# A minibinder against a DUF4352 domain

The binder covered a stretch of β-strands and adjoining loops on a DUF4352 domain-containing protein from Actinomycetota. This surface offered exposed tyrosines, an arginine among polar neighbours, and a loop bearing leucines and lysines.

Target sequence: MKLRILTLSAILIASGVAPSHAATVTDKIVVNKKTVVTYSLANSVTLNPNGCEEVYIKYTIDNSYNFPNAYVMFGLYSAENNEAQSIYVQPGNGKNGQGKDAWVGDKEMIFCGKAKNYVNEYGDKVTAPAFSKGKYTFSARFTILKPKLSTTQSKKIAFTVS

Starting 85-residue minibinder: GGLSEEEFEDFIRSLKRLARDLPRRDAERAVREFDEIMRLYQGGDYVRAYIRLARVLRRLARKYLEFGFIYDAYKDEFLEYILSR

Here is the predicted structure of the unmutated complex.
Amino acid sequence: MKLRILTLSAILIASGVAPSHAATVTDKIVVNKKTVVTYSLANSVTLNPNGCEEVYIKYTIDNSYNFPNAYVMFGLYSAENNEAQSIYVQPGNGKNGQGKDAWVGDKEMIFCGKAKNYVNEYGDKVTAPAFSKGKYTFSARFTILKPKLSTTQSKKIAFTVS
Amino acid sequence: GGLSEEEFEDFIRSLKRLARDLPRRDAERAVREFDEIMRLYQGGDYVRAYIRLARVLRRLARKYLEFGFIYDAYKDEFLEYILSR
Repeated sequence: MKLRILTLSAILIASGVAPSHAATVTDKIVVNKKTVVTYSLANSVTLNPNGCEEVYIKYTIDNSYNFPNAYVMFGLYSAENNEAQSIYVQPGNGKNGQGKDAWVGDKEMIFCGKAKNYVNEYGDKVTAPAFSKGKYTFSARFTILKPKLSTTQSKKIAFTVS
Repeated sequence: GGLSEEEFEDFIRSLKRLARDLPRRDAERAVREFDEIMRLYQGGDYVRAYIRLARVLRRLARKYLEFGFIYDAYKDEFLEYILSR
């Protein structure tokens, strides 16, 4: 498997390393026969040994439900079912228990191939460890907090970190 | 003040569903705690059920932000009921 196969995957060769072939996966959450959340993301990432890579989650949340207090959680879980990342979207206008996130937008998962030491905004020294390679699962859930707590979960998607 | 009986029981059932997605040890502990809270409530010990529920949610929130969102959304209902006793 030589450069010509990499040329067929040329969109993915920014790093100069043989790429993993990420596919874009789209899925949805349906509540009461209505699509409430739609999202898409690449199903894999190749770590950068000298830095970080981003995987964007594009999402749409249907605000016609006018939920007084709701959120979406995008979760990435290790093979041991440990939460490796959790990304929250709290949509709304910041009033009446709503968040401030857009109803349509994106969020990013960050995957750093190298441990990073830095000083945070509070002056603390922090180490962000290198992300572990392996097989993960990704899923989303939509939670309505008020007037009644209810949660709807998406199907799980295989996600590979290489 | 507080949740109706049906609302409280549905709330506990929803919390148990969320807790099952936690790592096994945390999930098993949380489910046992929610079952105990349900038993207290169904036995008429409403104040202790609400106090225990708030404590469990605050503990879970230290590791799992989702339970913090839930606690924040419902803490006034918990406090109003407890204080109105």

All structures were predictions, and every shift in binding came from a computer model's assessment of them, not from measurement.

## Helix 4 and the target's tyrosines

The first mutant combined E66S and F69Y in binder helix 4. Glu66 had hydrogen-bonded to target Tyr71 and Tyr88 and formed a salt bridge with Arg141, while Phe69 lay against both tyrosines and Gln90. Predicted affinity was lower than for the starting design. Ser66 kept hydrogen bonds to the tyrosines, and Tyr69 also reached target Leu145. The salt bridge was gone, a possible cost, though the two changes could not be separated.

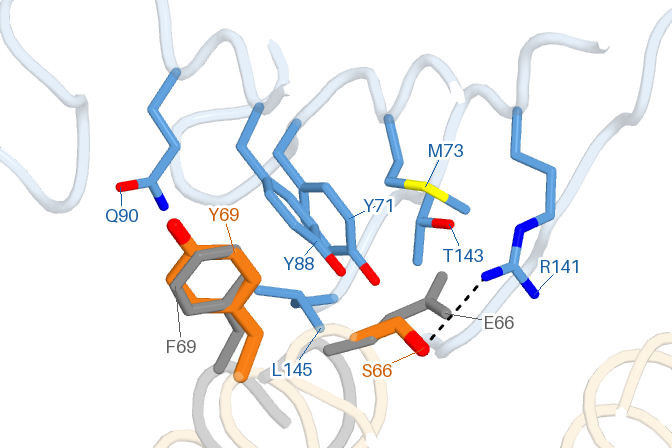
E66S and F69Y near target Tyr71, Tyr88 and Arg141, with old side chains gray, new ones orange and target residues blue. These views use one predicted model apiece and draw its polar contacts as dashes; the discussion ignores those that don't recur across predictions.

The next mutant paired F69Y, at that same aromatic patch, with G2H, at a loop position lacking steady target contact. It was a better predicted binder and became the current lead. Tyr69 kept the ring contacts and added a hydrogen bond to target Gln90, while His2 found no lasting partner. Neither change could be credited alone.

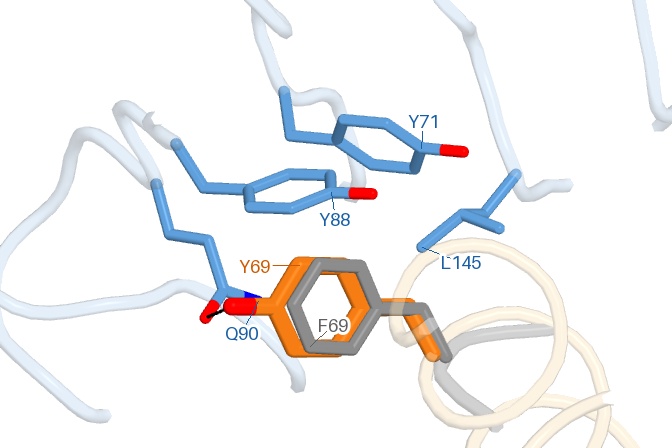
F69Y beside target Tyr71, Tyr88 and Gln90.

## Helix 1 along the strands

L18I altered a helix 1 leucine that rested against target Arg141 and Thr151. The mutant was inferior by the score and was dropped. Ile18 only grazed Thr151; isoleucine branches closer to the backbone, which may have limited its reach in this pose.

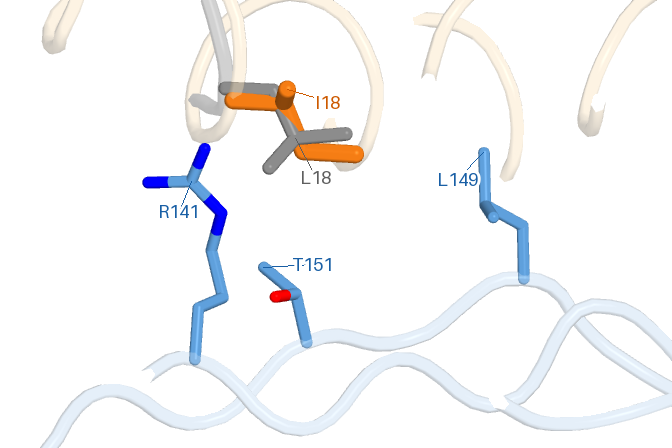
L18I near target Arg141 and Thr151.

One turn away, S14V replaced a serine that touched target Leu149 and hydrogen-bonded to its backbone. Predicted affinity was higher, and the change was kept. Val14 gave up the bond but nestled against target Leu149, Ser150 and Thr151, while binder Arg17 gained a hydrogen bond to the Thr151 backbone. Broader packing probably outweighed the polar contact.

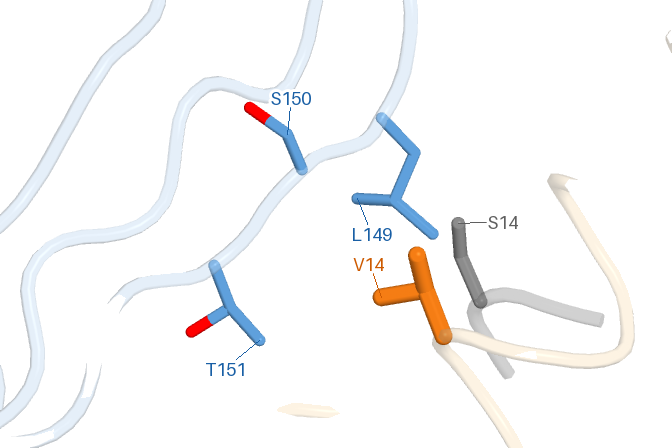
S14V beside target Leu149, Ser150 and Thr151.

## Both helices and the loop after helix 1

Y69F and I70A came together. Tyr69 had bonded to target Gln90, and Ile70 had sat against target Leu145 and Leu149. Predicted affinity was about the same, so the current lead stayed. Ala70 scarcely reached Leu145, but Phe69 now touched that leucine, perhaps offsetting the lost hydrophobic contact.

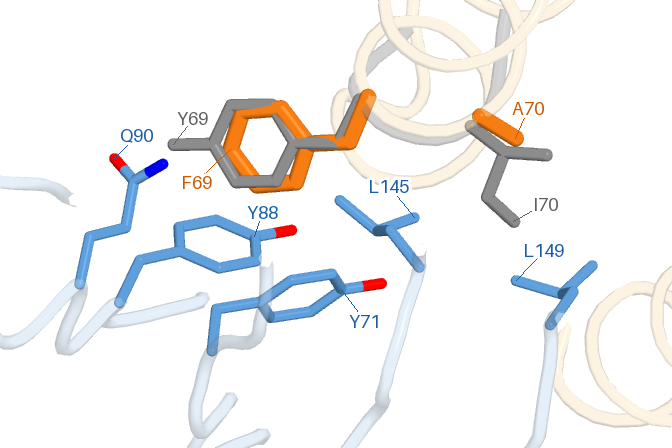
Y69F and I70A near target Gln90, Leu145 and Leu149.

V14L and E66W enlarged both the valine beside target Leu149 and the glutamate paired with target Arg141. This was a far poorer predicted binder. It could not be placed reliably on the target, so no contacts explained the result, although crowding was plausible.

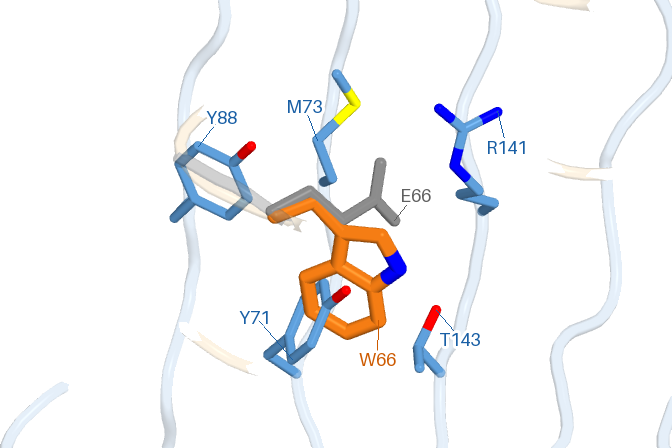
E66W laid onto the earlier design's pose, near target Tyr71, Met73 and Arg141.

P23R changed a loop proline touching target Asn81 and Asn82, while L65Q changed a helix 4 leucine touching target Tyr88. The pair was comparable by the score and was not kept. Arg23 only brushed target Asn82 and Glu83, Gln65 still met Tyr88, and binder Tyr69 lost its hydrogen bond. Both altered positions seemed to tolerate polar side chains.

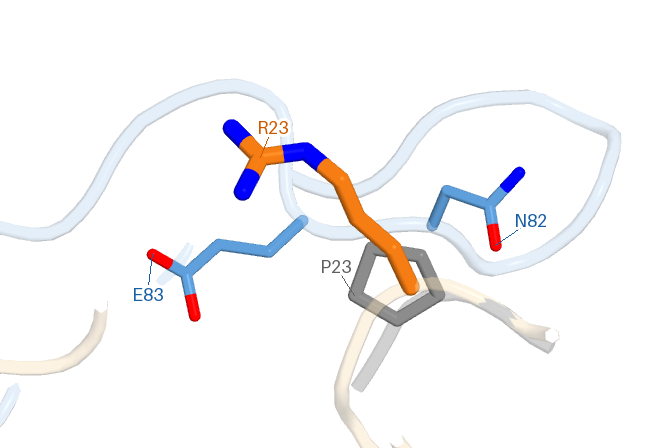
P23R near target Asn82 and Glu83, with the old binder laid onto the new pose.

L22S replaced a loop leucine that made only glancing contact with target Asn81. Predicted affinity fell below the current lead's. Ser22 had no steady partner, and binder Pro23 lost contact with Asn81, suggesting that the leucine had helped shape the loop.

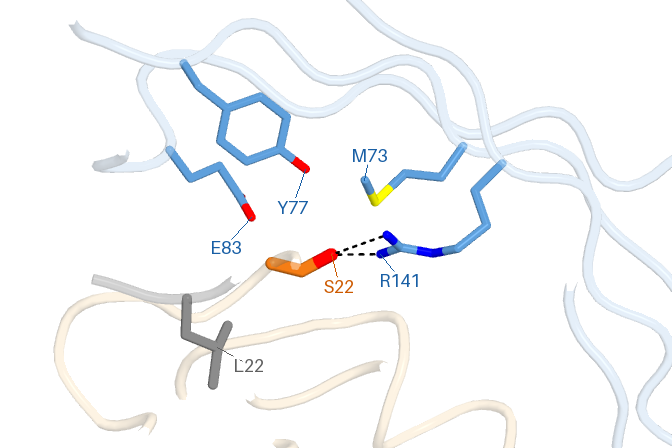
L22S near target Tyr77, Glu83 and Arg141.

E66W was then made alone, replacing the glutamate that linked target Tyr71, Tyr88 and Arg141. Predicted affinity was far lower. Trp66 lay against target Tyr71, Met73 and Arg141 without the former polar bonds, and binder Ile70 lost touch with target Leu145. The bulky ring apparently suited this hydrogen-bonding site poorly.

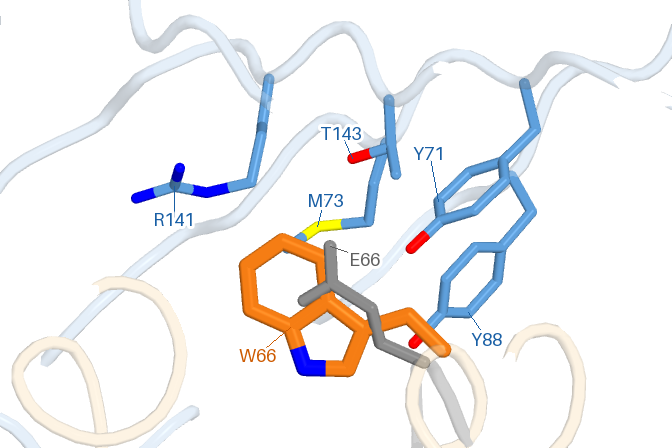
E66W among target Tyr71, Met73, Tyr88 and Arg141.

I70W and Y74N both faced the target's leucine-bearing loop. Ile70 had touched Leu145 and Leu149 there, while Tyr74 lay along the loop and hydrogen-bonded to those leucines' backbones. The mutant was far inferior by the score, and its position on the target was uncertain. Tryptophan may have been too large, or asparagine too short to replace tyrosine.

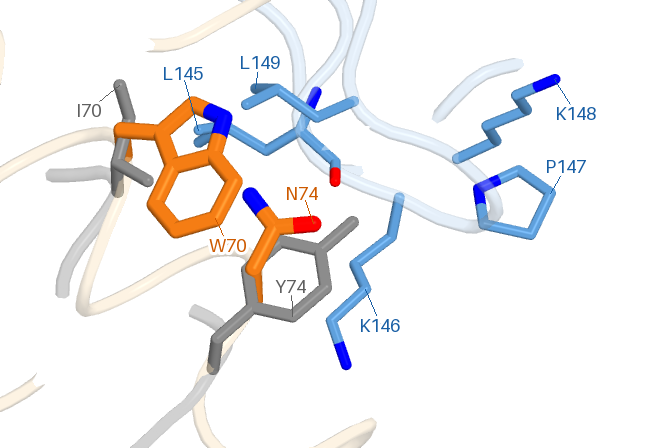
I70W and Y74N laid onto the earlier design's pose, beside target Leu145 through Leu149.

D21H replaced a helix 1 aspartate salt-bridged to target Arg141, and I70V trimmed the isoleucine against the target leucines. Predicted affinity hardly moved, and the current lead remained. His21 touched and hydrogen-bonded to target Arg141 and Gln153, plausibly making up for the salt bridge, while Val70 still reached both leucines.

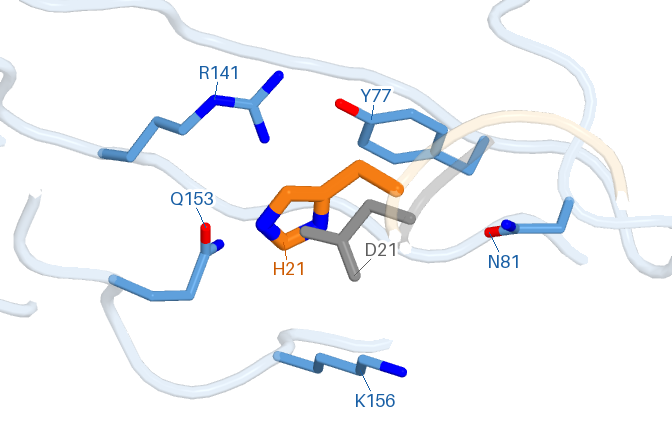
D21H near target Tyr77, Arg141 and Gln153.

## The tyrosine patch and nearby Arg141

A27S, at a helix 2 position without steady target contact, accompanied E66S, at the glutamate joining the target's tyrosines and Arg141. The result was a poorer predicted binder. Ser27 engaged nothing on the target. Ser66 hydrogen-bonded to both tyrosines but lost the packing against them and the salt bridge, which seemed the likelier source of the decline.

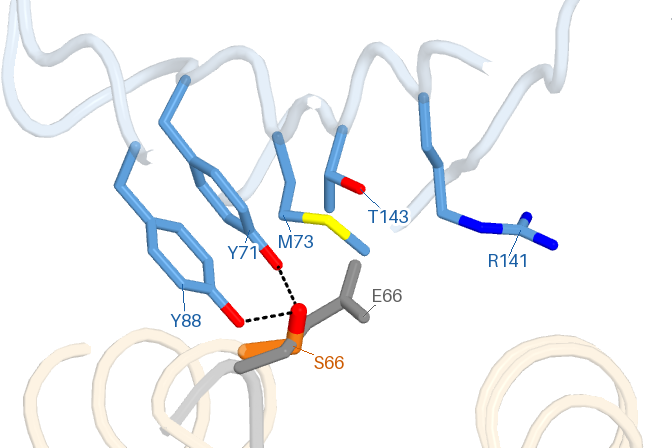
E66S beside target Tyr71, Tyr88 and Arg141.

Y69F alone removed the hydroxyl from the tyrosine bonded to target Gln90. Predicted affinity was essentially unchanged, and Tyr69 stayed in the current lead. Phe69 retained contact with target Tyr71, Tyr88 and Gln90. The hydrogen bond therefore appeared dispensable here, weakening it as an explanation for the earlier gain from G2H with F69Y.

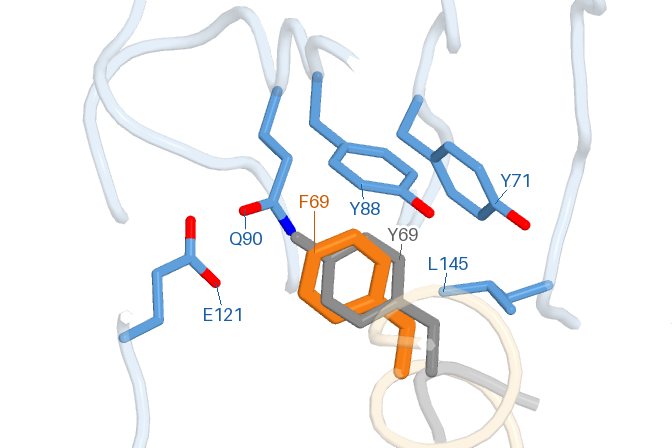
Y69F beside target Tyr71, Tyr88 and Gln90.

Next, L18I and E66S were combined. Leu18 had touched target Arg141 and Thr151, and Glu66 had engaged the same arginine and the tyrosines. The mutant was superior by the score and became the current lead. Ile18 rested on Thr151, and Ser66 both touched and hydrogen-bonded to Tyr71 and Tyr88.

Elsewhere, binder Arg20 and Leu22 gained backbone hydrogen bonds to target Asn82, and binder Asp21 met target Tyr77. Binder Arg17 lost its bond to Thr151, and Pro23 left the target's asparagines. Each change had previously appeared only in poorer predicted binders. Releasing both contacts with Arg141 together may have let the binder settle differently, a reminder that effects need not add up.

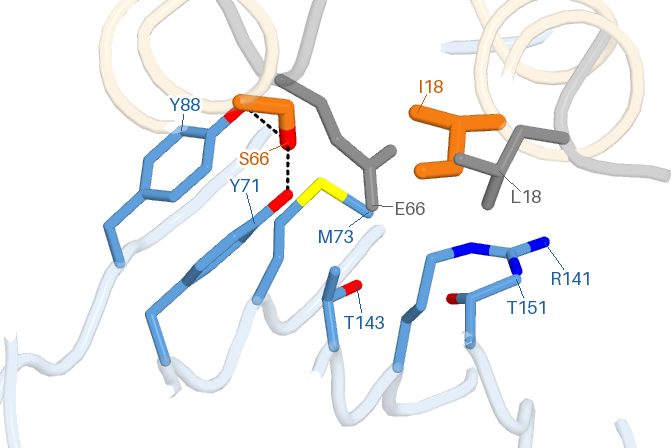
L18I and E66S near target Tyr71, Tyr88, Arg141 and Thr151.

## The start of helix 2

R24Q replaced an arginine that hydrogen-bonded to the backbone of target Ala79 and Glu80 and shared a backbone-to-backbone bond with Asn81. Predicted affinity was lower, and the change was discarded. Gln24 merely skimmed target Asn82, and the bonds from binder Arg20 and Leu22 to that residue disappeared. Arginine's length and hydrogen-bond donors had probably secured this edge of the interface.

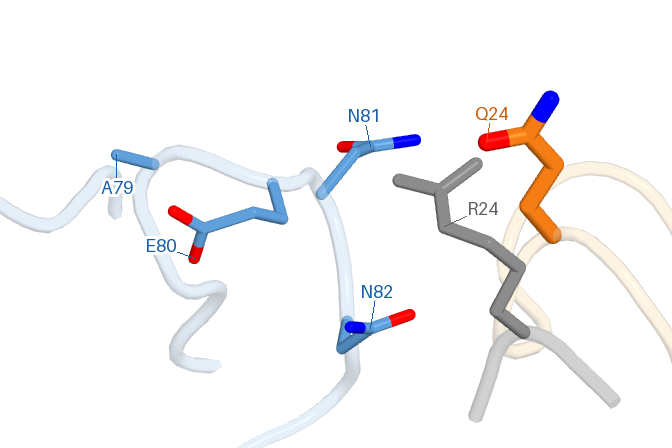
R24Q near target Ala79, Glu80, Asn81 and Asn82.

## The whole interface

The best design carried G2H, S14V, L18I, E66S and F69Y. It was a far better predicted binder than the starting design, with a confidently modelled interface.

Final sequence: GHLSEEEFEDFIRVLKRIARDLPRRDAERAVREFDEIMRLYQGGDYVRAYIRLARVLRRLARKYLSFGYIYDAYKDEFLEYILSR

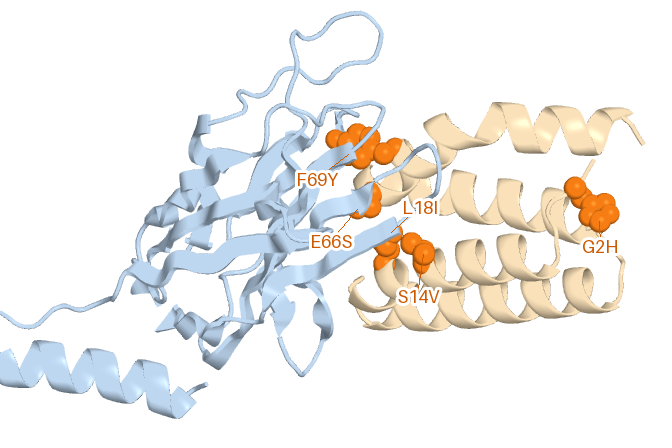
The final complex, with the target pale blue, the binder pale orange and side chains that differ from the start as orange spheres.

On binder helix 1, the predictions favored a compact hydrophobic valine at position 14 against target Leu149 through Thr151, and a polar partner for target Arg141 at position 21. Just beyond, they favored Leu22 over serine and Arg24 over glutamine, near the target's Ala79 to Asn82 segment.

On helix 4, they favored a hydrogen-bonding residue at position 66 facing the target's tyrosines: glutamate alongside binder Leu18 or, better, serine alongside Ile18. Either phenylalanine or tyrosine served at 69. The target's leucine-bearing loop was best matched by Tyr74 and an aliphatic residue at 70, where smaller side chains were tolerated in paired changes. The predictions weighed most heavily against tryptophan at 66, with or without V14L, and against I70W combined with Y74N.